The starting design is a 112-residue nanobody set against a DUF1844 domain-containing protein from a Myxococcales bacterium, possibly just one domain of it. All structures and effects on binding here are computed, presumably reasonable guesses rather than measurements.

Target: MTAPEPSLSDLAEFIAALALAAMGRSPIPGEELPVDRDRAQWLIGLIGKLEASLGPQVDATERQQIVQVLSQLRGLYAKL

Starting design: EVQLVESGGGLVQAGGSLRLSCVASGINLRFNYLAWYRQPPGNERDWVATIGFRATYYADSVKGRFTVSRDNAKNTLYLQMNSLEPEDTATYYCWDGVNEIWGQGTLVTVSS

Structure prediction before any mutation:
């Protein structure tokens, strides 16, 4: 059994989970999470910095996944 | 545009198994909370399971019998249902908790 090598998409995924929680989204029905707009904005910005730091060594699929999650999170934030 | 399409429902005898599929478009499942809900005949829609980031969550009534999983390459959510009981009879729905979008549902009937 081999452990998978961590990826930038894994990092983006973790930050996205924190951003969703800050926007009140929970995977558990009935759970109320407080909305913290400043925290959500900061976390989304962190993914933006990750995206901006992607070099030529990052394959196109991983790059596109990070771009997609950033777009999705920014869209949700705009609706707060 | 986000769309969720369920399939795999059908008639099965008690003790049997089924696997449901939910094909998503317009979202990347890796960065989303997707859930299964079910609506038994004449009853309210009940939560069954959620797959999020690196973790899965189950209602007590299905723990140990149902397994939620995903295939990110196919953008597909699965629900493996084992040891089915007549009380599991319901229309099963895929739910996107981020965009608040429901699928159309797939009927599962478990006969005794």
């Amino acid at each position: 059994m081999t452990a998978p090598e961590p990826s930038l998409s894994d990092l983006a995924e973790f930050i996205a989970a924190l951003a969703l929680a800050a926007m009140g989204r929970s995977p558990i029905p009935g759970e109320e999470l407080p909305v913290d707009r400043d925290r959500a904005q900061w976390l989304i910005g962190l993914i933006g910095k990750l995206e901006a730091s992607l070099g030529p060594q990052v394959d196109a699929t991983e790059r596109q996944q990070i771009v997609q999650v950033l777009s999705q999170l920014r869209g949700l934030y705009a609706k707060l | 545009e986000v769309q969720l399409v369920e399939s795999g429902g059908g008639l099965v005898q008690a003790g049997g198994s089924l696997r449901l599929s939910c094909v998503a478009s317009g979202i990347n499942l890796r960065f989303n909370y997707l859930a299964w809900y079910r609506q038994p005949p004449g009853n309210e829609r009940d939560w069954v399971a959620t797959i999020g980031f690196r973790a899965t969550y189950y209602a007590d009534s299905v723990k140990g019998r149902f397994t939620v999983s995903r295939d990110n390459a196919k953008n597909t959510l699965y629900l493996q249902m084992n040891s089915l009981e007549p009380e599991d009879t319901a229309t099963y729905y895929c739910w996107d908790g981020v965009n608040e979008i429901w699928g159309q549902g797939t009927l599962v009937t478990v006969s005794s």

Numbering is sequential along each chain, not by an antibody scheme. The binder's CDR1 lies across the target's helices, with Asn28, Arg30 and Phe31 reaching a patch that includes target Asp10, Glu13, Gln68 and Val69. Binder Phe53 and Arg70 also meet Glu13. Beside this patch, the target loop from Arg25 to Pro29 rests against binder Tyr33, Trp47, Thr50, Tyr57 and Val98.

With p.Phe31Gly, the binder is predicted to hold the target more firmly. The CDR1 phenylalanine packs against target Ala12, Glu13, Gln65 and Val69, with a backbone hydrogen bond to Gln72. Glycine trades all this for a backbone bond to Glu13. Binder Arg30 now bonds to Gln72 and Arg54 pairs with target Asp10, though binder Val98 loses contacts. Removing the ring probably lets CDR1 settle better on the helices. This becomes the working design.

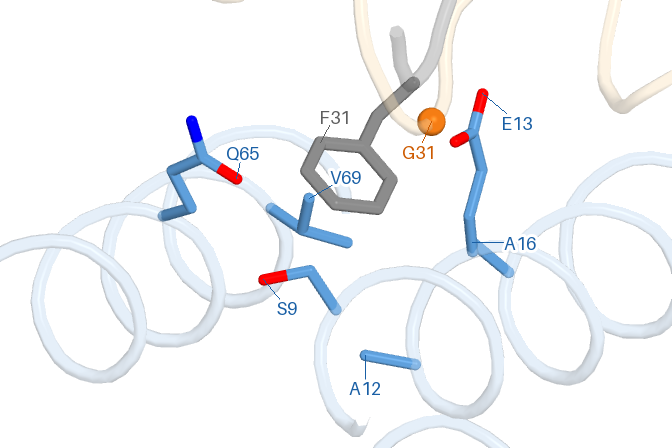
The p.Phe31Gly site near target Glu13, Gln65 and Val69, with the old side chain gray, the new residue orange and the target blue. Only one of the repeated predictions is pictured each time, with dashes for its possible hydrogen bonds; the text counts only contacts that most of the models share.

The modelled interaction of the p.Arg30Tyr variant loses strength against the working design. The arginine forms salt bridges with target Asp10 and Glu13 and hydrogen-bonds to Gln65. Tyrosine still packs here and bonds to the backbone of target Ser9 and Asp10, but a neutral ring is probably a poor substitute beside two carboxylates.

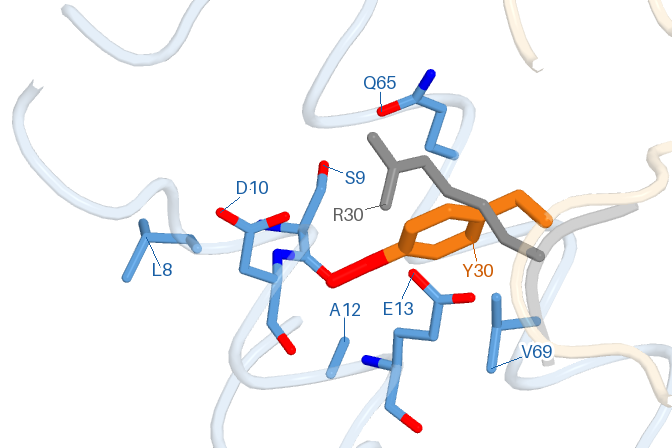
The p.Arg30Tyr replacement with target Ser9, Asp10, Glu13 and Gln65.

Introducing p.Asn32Trp makes predicted binding much weaker. The CDR1 asparagine only grazes target Leu20 and Gln72, yet with tryptophan no reliable complex emerges. Such light contacts do not explain so large a loss.

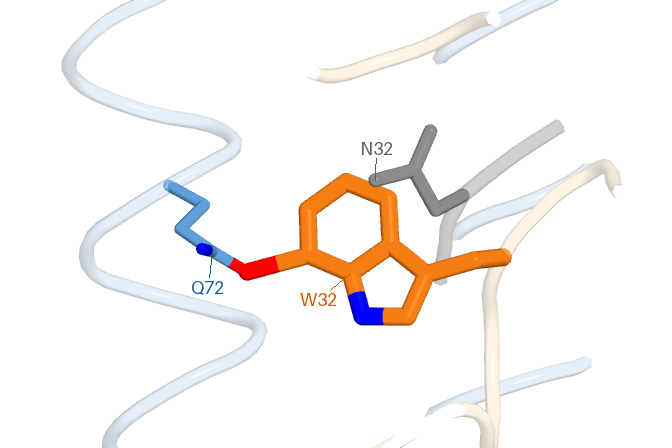
The p.Asn32Trp replacement beside target Gln72.

With p.Leu29Asn, the binder is expected to grip less firmly. Leucine scarcely reaches target Glu13, and asparagine makes no lasting contact. However, the neighboring binder residues Asn28 and Arg30 lose hydrogen bonds to target Gln68, Gln65 and Gln72, suggesting that the hydrophobic leucine supports the shape of CDR1.

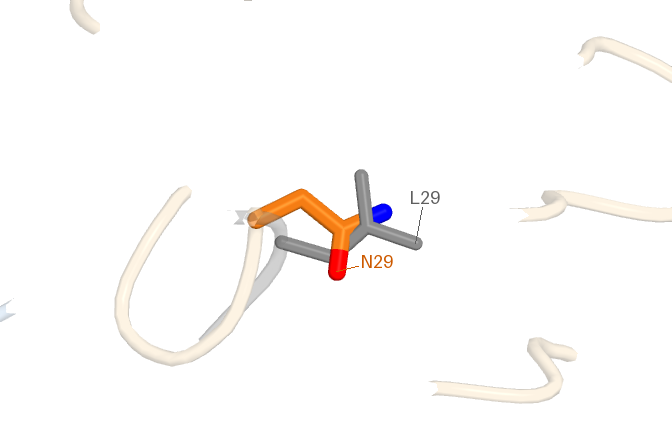
The p.Leu29Asn site, with no target residue near enough to draw.

The p.Phe53Arg variant loses much of the working design's predicted strength. In CDR2, the phenylalanine lies against target Asp10, Glu13 and Phe14. Arginine might seem suited to the two acids, but it yields no convincing pose. This spot apparently needs a hydrophobic face more than another charge.

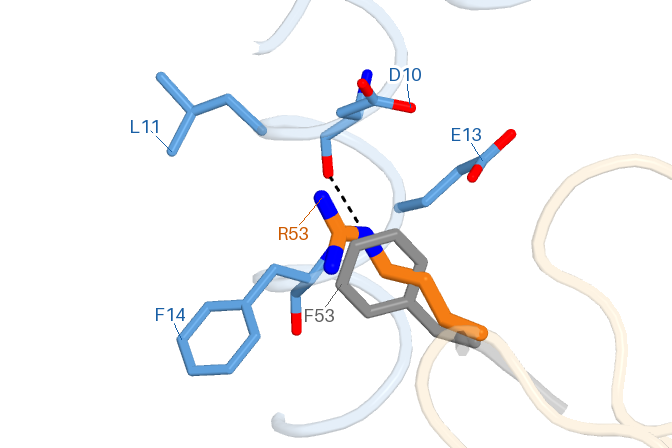
The p.Phe53Arg replacement with target Asp10, Glu13 and Phe14.

The p.Arg30Ser replacement weakens computed binding. Serine keeps just a hydrogen bond to target Glu13, and new packing by binder Tyr37, Val98 and Glu100 does not compensate. Like tyrosine, it gives up both salt bridges, so positive charge is the likely requirement.

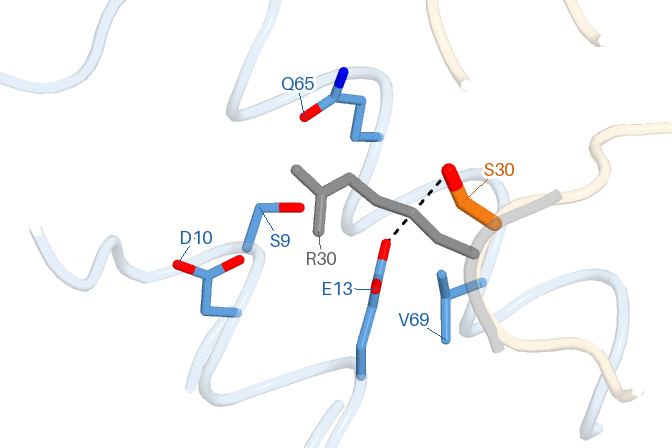
The p.Arg30Ser replacement with target Asp10, Glu13 and Gln65.

With p.Phe53His, the predicted hold is far looser, and the binder cannot be placed with confidence. Histidine retains a ring, but a smaller, more polar one. Together with the arginine result, this suggests that packing against target Phe14 and its neighbors depends on a broad nonpolar surface.

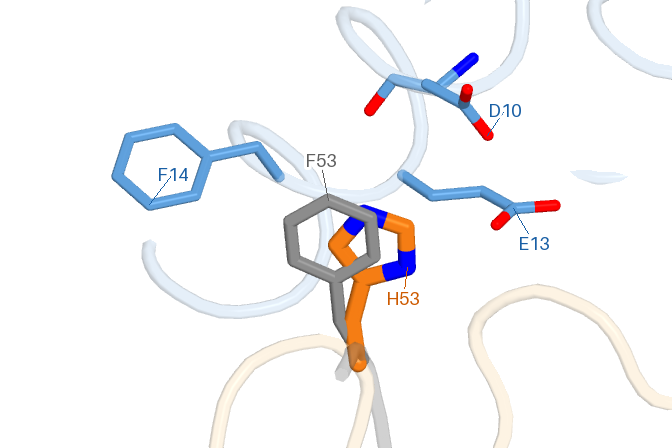
The p.Phe53His replacement with target Asp10, Glu13 and Phe14.

The modelled interaction of the p.Asn28Thr variant gains strength over the working design. Asparagine hydrogen-bonds to target Gln68 and the backbone of Gln65. Threonine gives up those bonds, keeps the packing on Gln68 and the backbone bond to Gln72, and adds packing against Val69. Its compact, partly nonpolar side chain seems to fit this mixed surface better. It joins Gly31 in the working design.

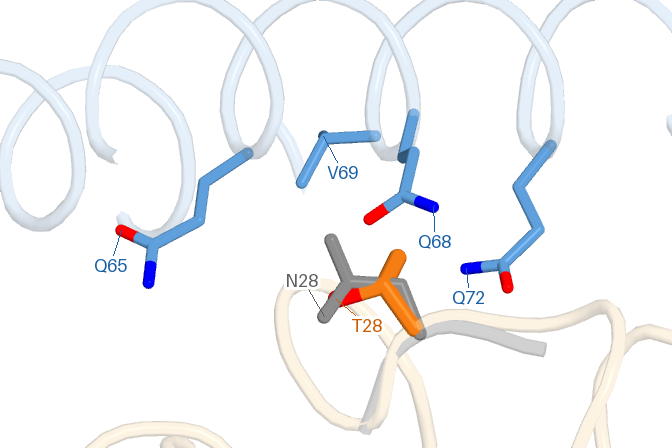
The p.Asn28Thr replacement with target Gln65, Gln68, Val69 and Gln72.

The p.Tyr33Ser replacement makes predicted binding far weaker. The tyrosine nestles against target Leu20, Arg25, Ser26 and Pro27, where helix and loop meet. With serine no dependable pose remains, presumably because a hydroxyl alone cannot replace the surface the ring covers.

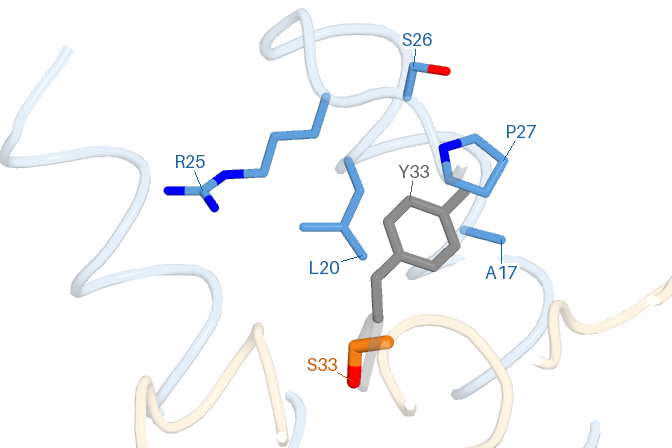
The p.Tyr33Ser replacement with target Leu20, Arg25, Ser26 and Pro27.

With p.Gly31Leu, the binder is expected to hold much less firmly. Glycine's backbone bond to target Glu13 disappears, and leucine finds no stable contact. Binder Thr28 loses target Val69, while binder Arg30 loses Ser9 and its bond to Gln65. As with the original phenylalanine, bulk here seems to keep CDR1 from its best seat.

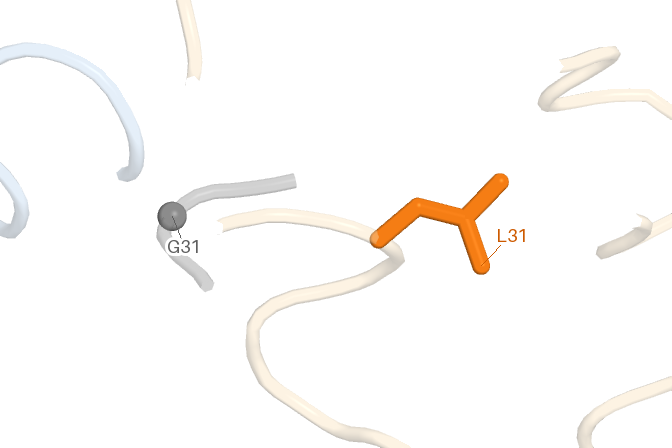
The p.Gly31Leu site, with the old binder laid onto the new pose and no target residue near enough to draw.

The p.Asn99Asp variant falls well below the working design in computed strength. This CDR3 asparagine only brushes target Gln72, and aspartate has no persistent partner. Binder Arg30 loses its backbone bond to Gln72, while binder Tyr37 and Glu100 gain packing on the target loop. The added charge may be unwelcome, but these shifts hardly account for the size of the drop.

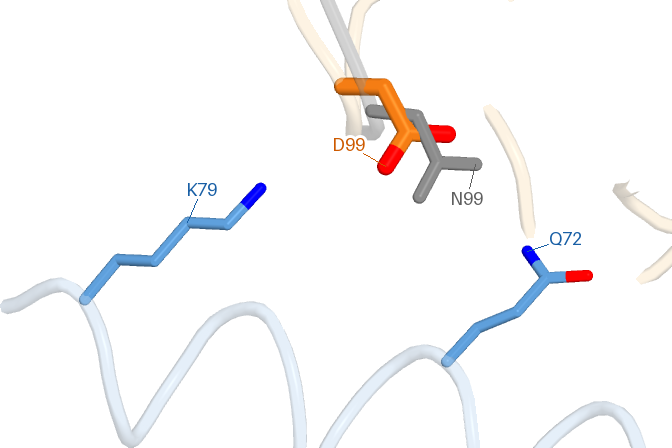
The p.Asn99Asp replacement with target Gln72 and Lys79.

Introducing p.Thr28Val makes modelled binding much weaker. Valine has nearly threonine's shape, yet keeps none of its contacts with target Gln68, Val69 and Gln72. CDR1 appears to shift, as binder Leu29 takes over packing on Val69 and Gln72 and binder Arg30 leaves Ser9 and Gln65. Since asparagine also holds its place here, some polarity probably matters, although threonine's hydroxyl shows no direct bond to the target.

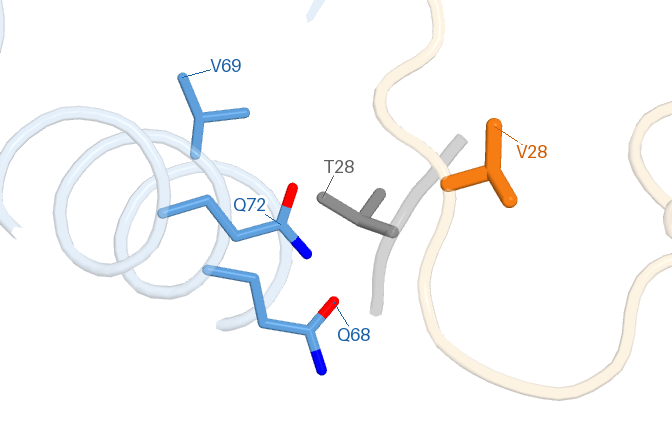
The p.Thr28Val replacement with target Gln68, Val69 and Gln72.

With p.Tyr33Arg, the predicted grip is far weaker, and no trustworthy pose is found. Arginine is large, but it lacks tyrosine's aromatic face for target Leu20 and Pro27 and would bring positive charge near target Arg25. Taken with serine, it points to a need for the ring.

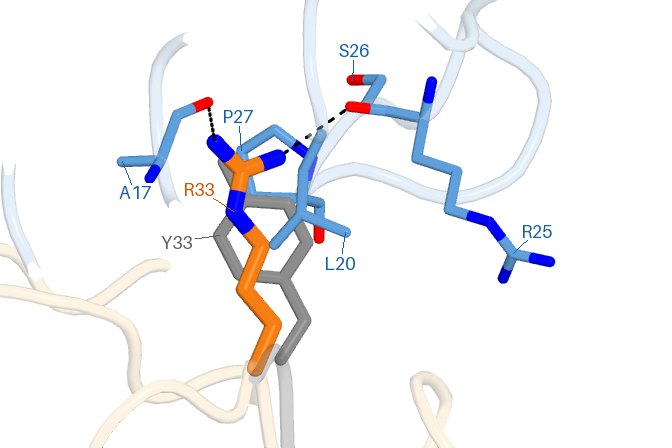
The p.Tyr33Arg replacement with target Leu20, Arg25 and Pro27.

The p.Glu100Asp variant loses a great deal of predicted strength. In the working design, this CDR3 glutamate forms a salt bridge with target Arg25. Aspartate has the same charge but makes no steady contact, probably because it is one methylene too short. The bridge from binder Arg54 to target Asp10 also disappears.

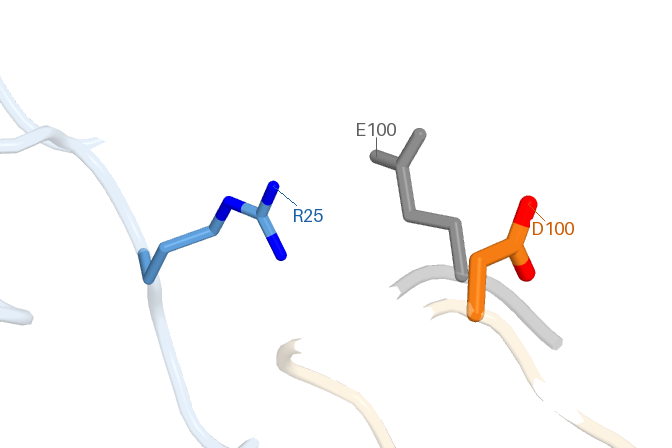
The p.Glu100Asp replacement beside target Arg25.

The p.Asn32Ser replacement sharply weakens computed binding. The asparagine's light touch on target Leu20 and Gln72 gives way to an unresolved pose. Since both a larger and a smaller side chain fare badly, asparagine may help organize the binder's own loops, though the target contacts cannot establish that.

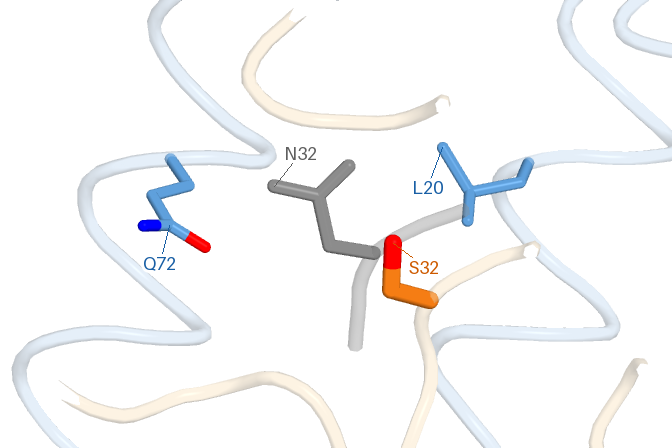
The p.Asn32Ser replacement with target Leu20 and Gln72.

With p.Gly97Asn, the binder is predicted to hold more firmly. Glycine in CDR3 bonds to target Arg25 through its backbone. Asparagine keeps that bond and adds one from its side chain, which apparently outweighs the loss of binder Arg30's backbone bond to target Gln72. This replacement is carried forward.

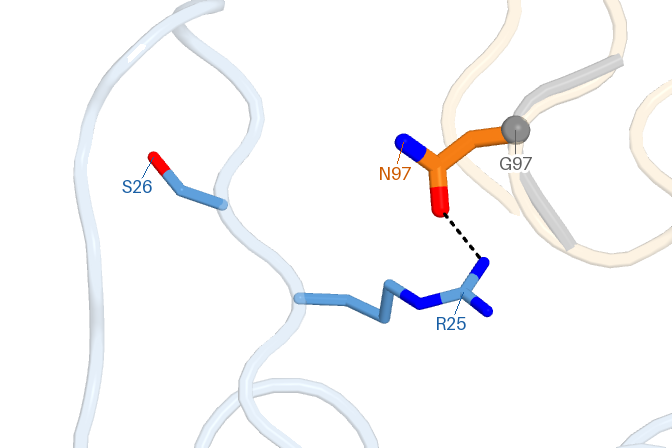
The p.Gly97Asn replacement with target Arg25 and Ser26.

The best design overall is p.Asn28Thr + p.Phe31Gly + p.Gly97Asn, with a confidently modelled interface and far stronger predicted binding than the start.

Final design: EVQLVESGGGLVQAGGSLRLSCVASGITLRGNYLAWYRQPPGNERDWVATIGFRATYYADSVKGRFTVSRDNAKNTLYLQMNSLEPEDTATYYCWDNVNEIWGQGTLVTVSS

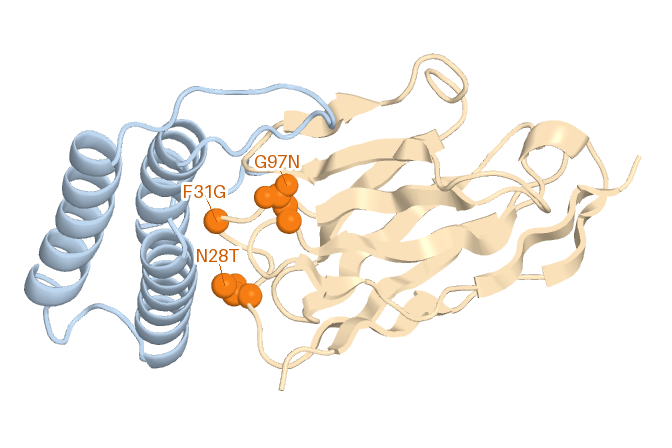
The whole final complex, with the target pale blue, the binder pale orange and the replaced residues as orange spheres.

The predictions favor a binder that engages both the target's helices and its loop. At the acidic pair Asp10 and Glu13, they favor binder Arg30 for charge and Phe53 for nonpolar packing that extends to target Phe14. Binder Arg54 and Arg70 add salt bridges there, though neither is varied. CDR1 does best with a compact, polar Thr28 against target Gln68 and Val69, no side chain at 31, and Leu29 and Asn32 retained despite their sparse contacts.

On the loop side, the predictions favor aromatic Tyr33 against target Leu20 and Pro27, alongside the untested Trp47, Thr50 and Tyr57. Target Arg25 is best served by a hydrogen-bonding Asn97 and the full reach of Glu100. The computed results argue against bulk at binder position 31, loss of charge at 30, nonaromatic residues at 33, polar residues at 53 and aspartate at 99 or 100. Even a conservative-looking exchange, such as valine for Thr28, can carry a large predicted cost.